Shaping a nanobody against a Spongiibacter diphosphokinase

Our starting design is a 116-residue nanobody that has no reliable placement on its target, 2-amino-4-hydroxy-6-hydroxymethyldihydropteridine diphosphokinase from Spongiibacter. Every structure and binding verdict here is computed rather than measured.

Target sequence: MIRSYIGLGSNQASPLAQIYGALNALKRLPGSRFIGSSRLYGSRAIGPGQQPDYINAAAAIDTALSADELLTALQRIELQHGRQRDVRWGARTLDLDILLFGDQRIDSDSLQIPHPRMAQRPFVLAPLADLSPALATANSALPTPLAELIGTEELWLINADELSNYAE

Starting binder: QVQLVESGGGLVRTGGSLRLSCAASGSTYGIYLAKWYRQAPGLQREWIATITAWGRTKYASSVEGRFTGSRENEETVYLYLNNLEPEDTAVYYCEVAAGRRGTDYWGQGTQVTVSS

Numbering runs sequentially along each chain, without an antibody scheme. Each step makes replacements in the running best, initially this starting binder, and is judged against it.

Does G30D/R101N cost us anything in binding? Yes, predicted binding falls. CDR1 gains a negative charge and CDR3 loses a positive one, but without a dependable pose we cannot blame either.

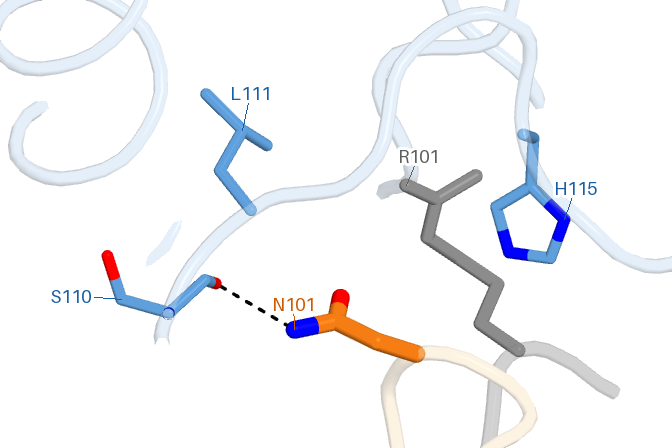
R101N near target S110, L111 and H115, with the old binder laid onto the new pose, the old side chain gray, the new orange and target residues blue. Here and below, any dashes link polar atoms that lie close in one sampled model; the text follows the consensus of the predictions, so the two can differ.

What happens to binding in the Y29F/A98I variant? It likely stays put, so we keep the start. Making CDR1 and CDR3 greasier in this way leaves the placement unresolved.

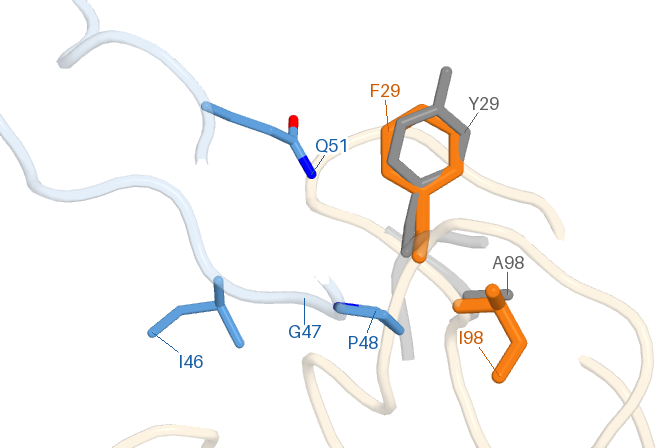
Y29F/A98I with target I46, G47, P48 and Q51.

Does Y29N improve binding, or is it a liability? Neither; it is predicted to be neutral and is set aside. Binder N29 hydrogen-bonds to target G47, but backbone to backbone, which requires no particular side chain.

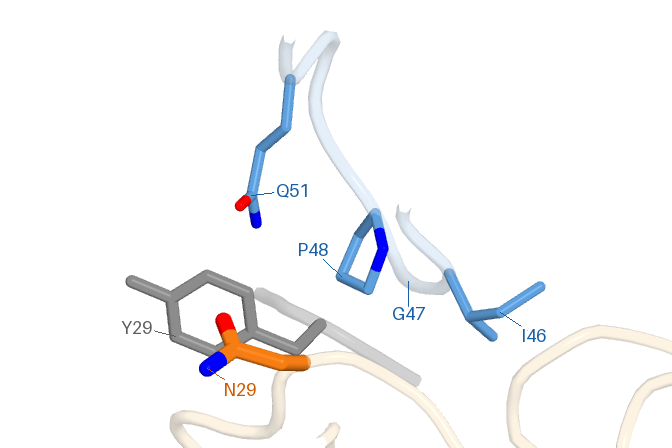
Y29N with target I46, G47, P48 and Q51.

Would you expect R100W to help this binder engage the target? No, it should hinder engagement. CDR3 trades a flexible cation for a bulky ring, though no trustworthy contacts explain the loss.

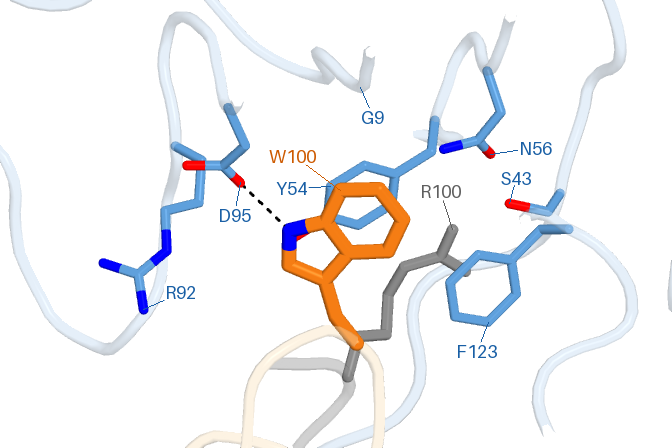
R100W with target S43, Y54, N56 and F123.

Which way does I31Y shift affinity? Likely downward. This CDR1 side chain becomes larger and aromatic, and the binder still has no clear seat.

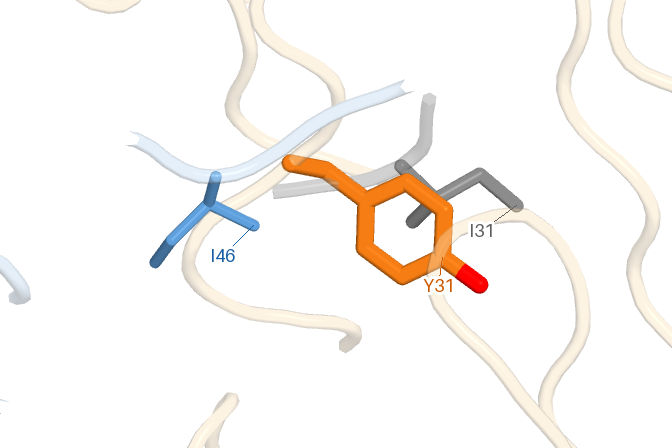
I31Y with target I46.

Is A97Q/R100W affinity-enhancing, reducing or neutral? Reducing, by prediction, with the pose still uncertain. Both variants carrying W100 lose ground, which casts suspicion on the tryptophan without clearing its CDR3 companion Q97.

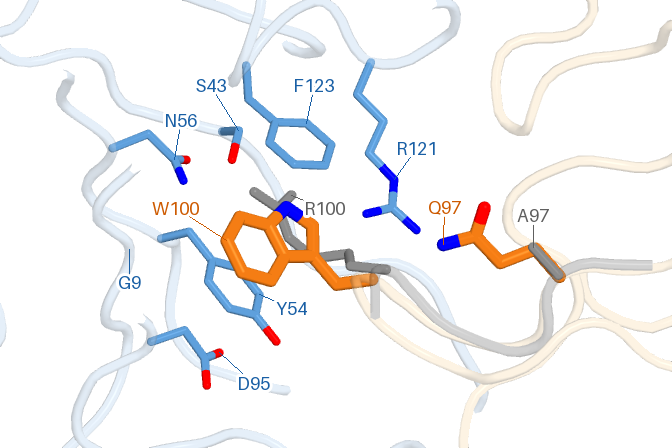
A97Q/R100W with target Y54, N56, R121 and F123.

Do we pay anything for G30I/K58W? Yes, modelled binding weakens. Hydrophobic bulk enters CDR1 and CDR2 without settling the binder, and we cannot separate the two effects.

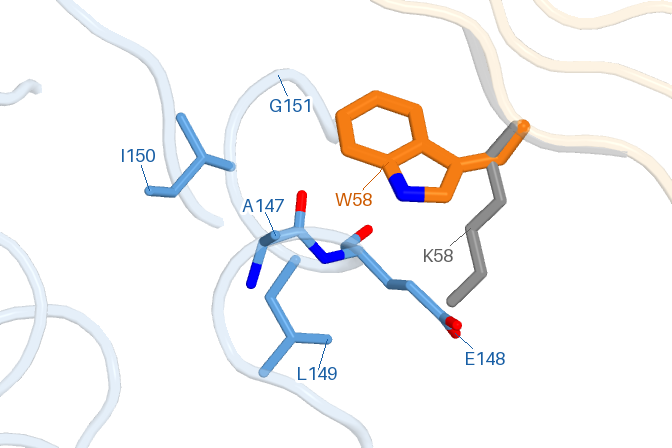
K58W near target E148 and L149, with the old binder laid onto the new pose.

What becomes of binding with S27A/Y29R? It likely holds level, and we carry neither forward. In CDR1, A27 makes no lasting contact and R29 only grazes target I46, G47 and P48, which offer its charge no partner.

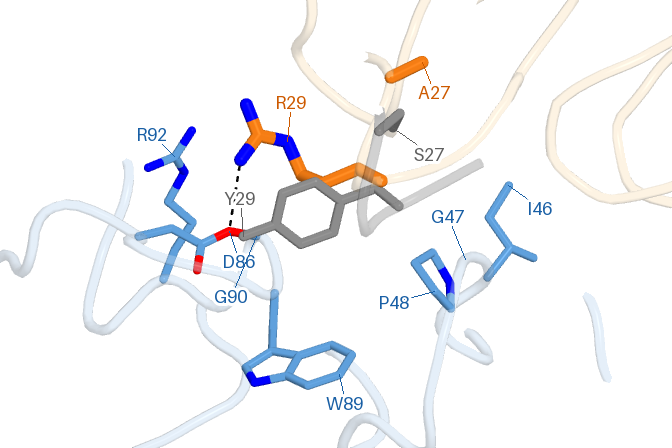
S27A/Y29R with target I46, G47, P48 and W89.

Is Y29A/W54M an improvement or a liability? A predicted liability. CDR1 and CDR2 each lose an aromatic ring, perhaps useful packing surface, but the pose is too uncertain to tell.

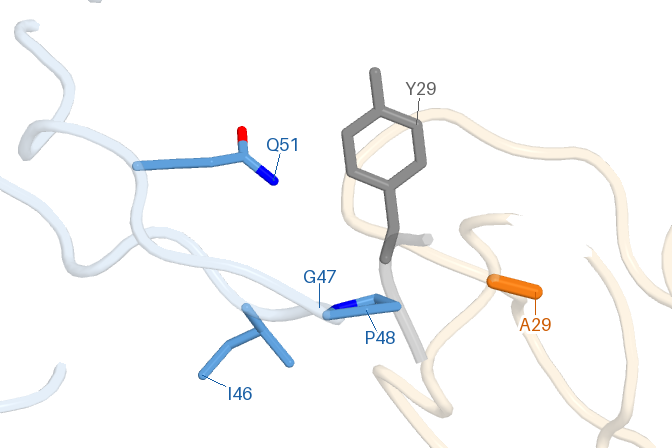
Y29A with target I46, G47, P48 and Q51.

Should Y32T/K35G help engagement? No, it is expected to hinder it. Two CDR1 positions shrink, giving up a ring and a charge, with no reliable geometry to show which matters.

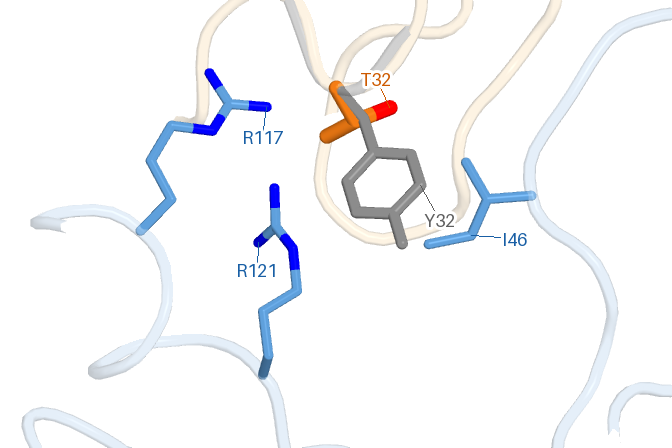
Y32T near target I46, R117 and R121, with the old binder laid onto the new pose.

In which direction does A53Y move affinity? Upward, by prediction. The binder now takes a defined pose, with Y53 of CDR2 resting against target I46. A broad ring can plausibly cover that hydrophobic side chain as alanine's methyl cannot. This becomes the running best.

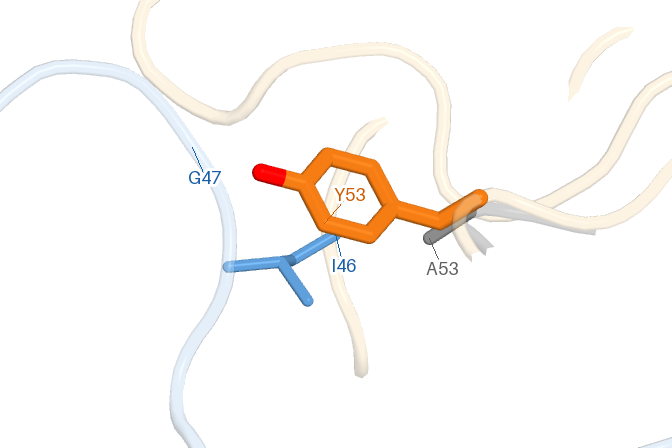
A53Y with target I46 and G47.

How would you categorise Y29I/T57F? As likely affinity-reducing. Beforehand, binder Y29 brushes target I46, G47, P48, W89 and G90, while T57 in CDR2 brushes target P143. Afterward the pose is uncertain, a loss that such light contacts do not readily explain.

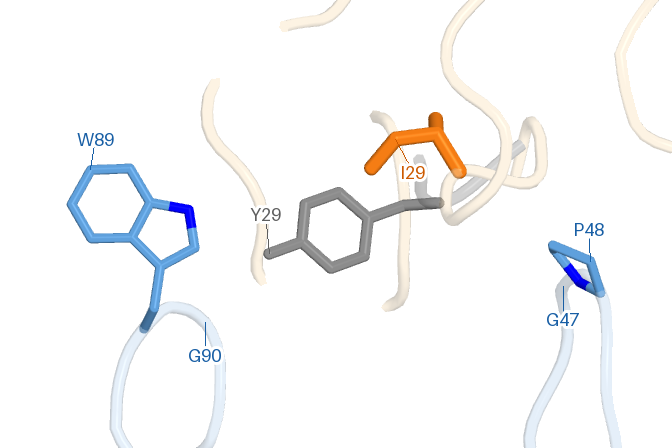
Y29I with target G47, P48, W89 and G90.

Does Y29N/A97S cost us any binding? No, it gains predicted binding, and both replacements join Y53 in the running best. Binder N29 still skims target I46, G47 and P48, but no longer W89 or G90. In CDR3, where alanine had no stable contact, S97 hydrogen-bonds to target R121. Elsewhere, binder Y53 gains a hydrogen bond to the target G47 backbone, binder E74 meets target P48, and the binder G102 backbone bonds to target R117. The serine hydroxyl is a tempting explanation, since Y29N alone was neutral, but that comparison lacked Y53.

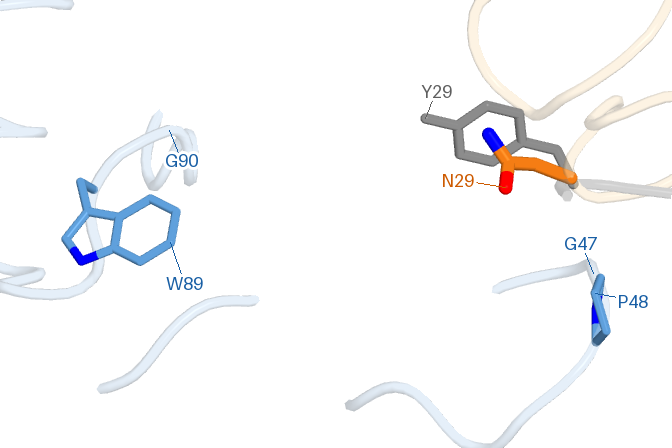
Y29N with target G47, P48, W89 and G90.

What happens to binding with G30L/L33N? It likely goes down, and the pose changes. Binder G30 lay lightly against target I46, G47 and P48; L30 instead presses on target R117 and Q120, with a backbone hydrogen bond to Q120. Meanwhile binder L33's packing against Q120 disappears with asparagine. The new CDR1 contacts apparently fail to repay what the rearrangement costs.

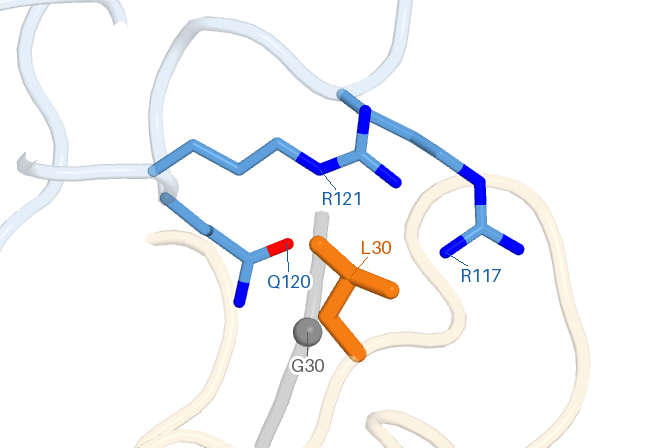
G30L near target R117, Q120 and R121, with the old binder laid onto the new pose.

Does T52W improve binding, or is it a liability? It is a large predicted liability. T52 in CDR2 only just reaches target P143, and with tryptophan the binder loses its defined placement. Perhaps the ring cannot be accommodated among these neighbours.

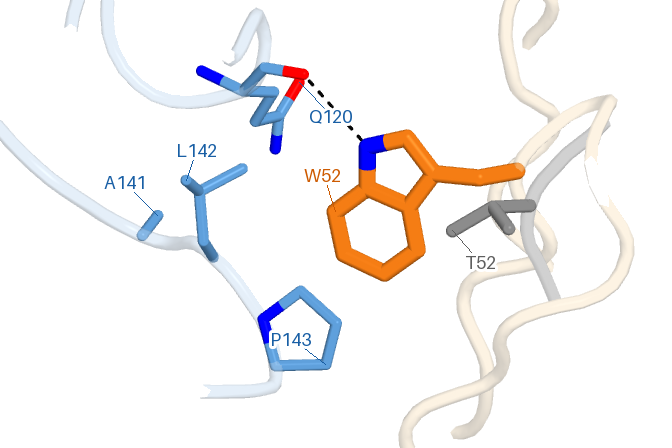
T52W with target Q120, A141, L142 and P143.

Would you expect G30S/R56D to help? No, it should hinder engagement severely. R56 in CDR2 lay against target T144 and L149 and formed a salt bridge with E154, whereas binder G30 made only glancing contacts. No dependable pose survives. An aspartate facing target E154 would plausibly be repelled, though the serine may share the blame.

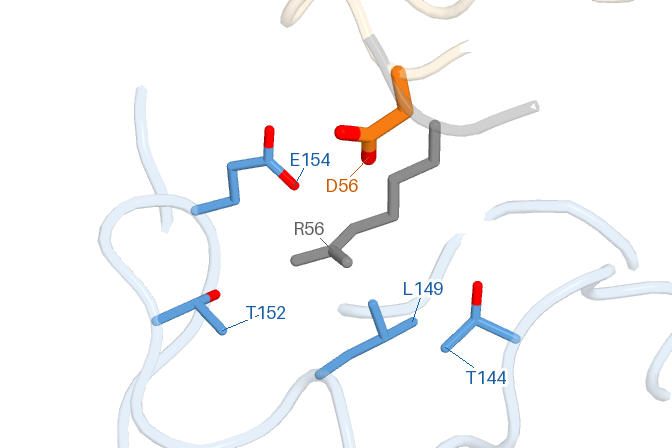
R56D with target T144, L149, T152 and E154.

Where does N29D/R101Q send affinity? Likely downward. Binder D29 keeps the same faint contacts as asparagine. In CDR3, R101 formed salt bridges with target D95 and D97, despite sitting near the like-charged target R92. Q101 offers a hydrogen bond to D95 and a backbone bond to target R117. Losing the charge pairs is the probable cost, although neither replacement is tested alone.

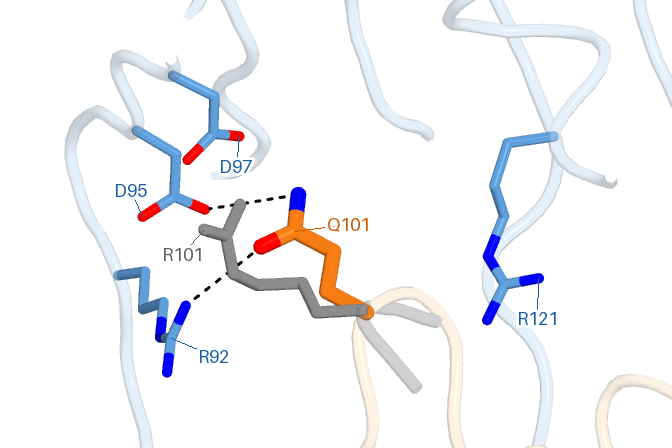
R101Q with target R92, D95, D97 and R121.

Is T50V/T52W affinity-enhancing, reducing or neutral? Strongly enhancing, by prediction, and we keep both. The two CDR2 threonines merely grazed target P143. Now V50 packs against that proline, and W52 lies on target P122, L142 and L149, matching nonpolar side chains to a nonpolar patch. Binder Y32 gains contact with target P122, and binder K35 hydrogen-bonds to target Q120 and the A141 backbone. In exchange, binder W54 leaves target E153, and binder R56 leaves target T144 and L149.

Recall that T52W alone fared far worse on the same background. Valine therefore changes what the tryptophan can do, perhaps by letting the loop seat closely around the proline. We have no variant showing what T50V does alone.

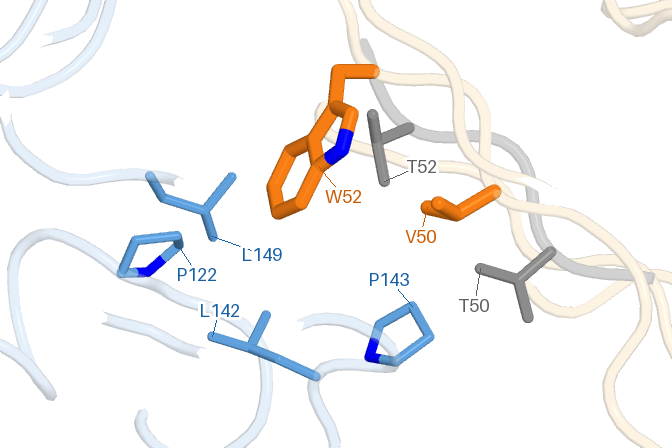
T50V/T52W with target P122, L142, P143 and L149.

The overall best is Y29N/T50V/T52W/A53Y/A97S, with a confidently modelled interface and far better predicted binding than the start.

Final binder: QVQLVESGGGLVRTGGSLRLSCAASGSTNGIYLAKWYRQAPGLQREWIAVIWYWGRTKYASSVEGRFTGSRENEETVYLYLNNLEPEDTAVYYCEVSAGRRGTDYWGQGTQVTVSS

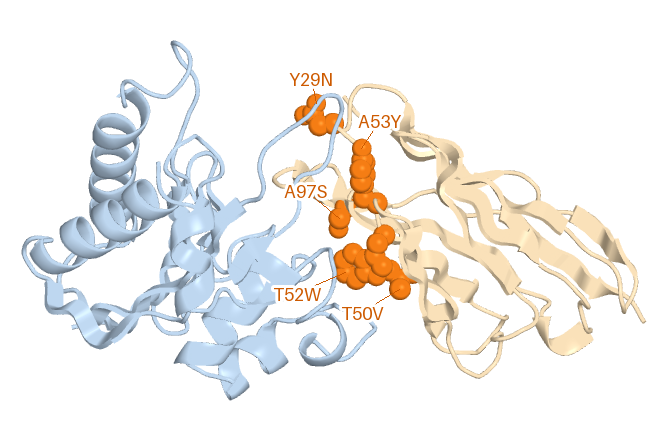
The whole final complex, with the target pale blue, the binder pale orange and the side chains that differ from the start as orange spheres.

So what does this target want from a binder? The predictions favor hydrophobic and aromatic packing centred on CDR2. Binder V50 and framework W47 cover target P143, binder W52 covers target P122, L142 and L149, and binder Y53, W54 and Y32 gather around target I46.

Around that packing they favor matched polar groups. Binder K35, E95, S97 and D104 hydrogen-bond to target Q120, while the small S97 side chain and the CDR3 backbone hold target R121. Binder R100 hydrogen-bonds to target S43 and N56 and lies against target Y54 and F123. Positive side chains meet the target's acids: binder R56 pairs with E154, binder K58 with E148, and binder R101 with D95 and D97.

Binder position 29 appears fairly tolerant. The predictions argue against tryptophan at 100, tyrosine at 31, and tryptophan at 52 without the accompanying valine at 50. More tentatively, since those replacements came in pairs, they favor keeping the binder's G30 and L33 and the positive charges at 56 and 101.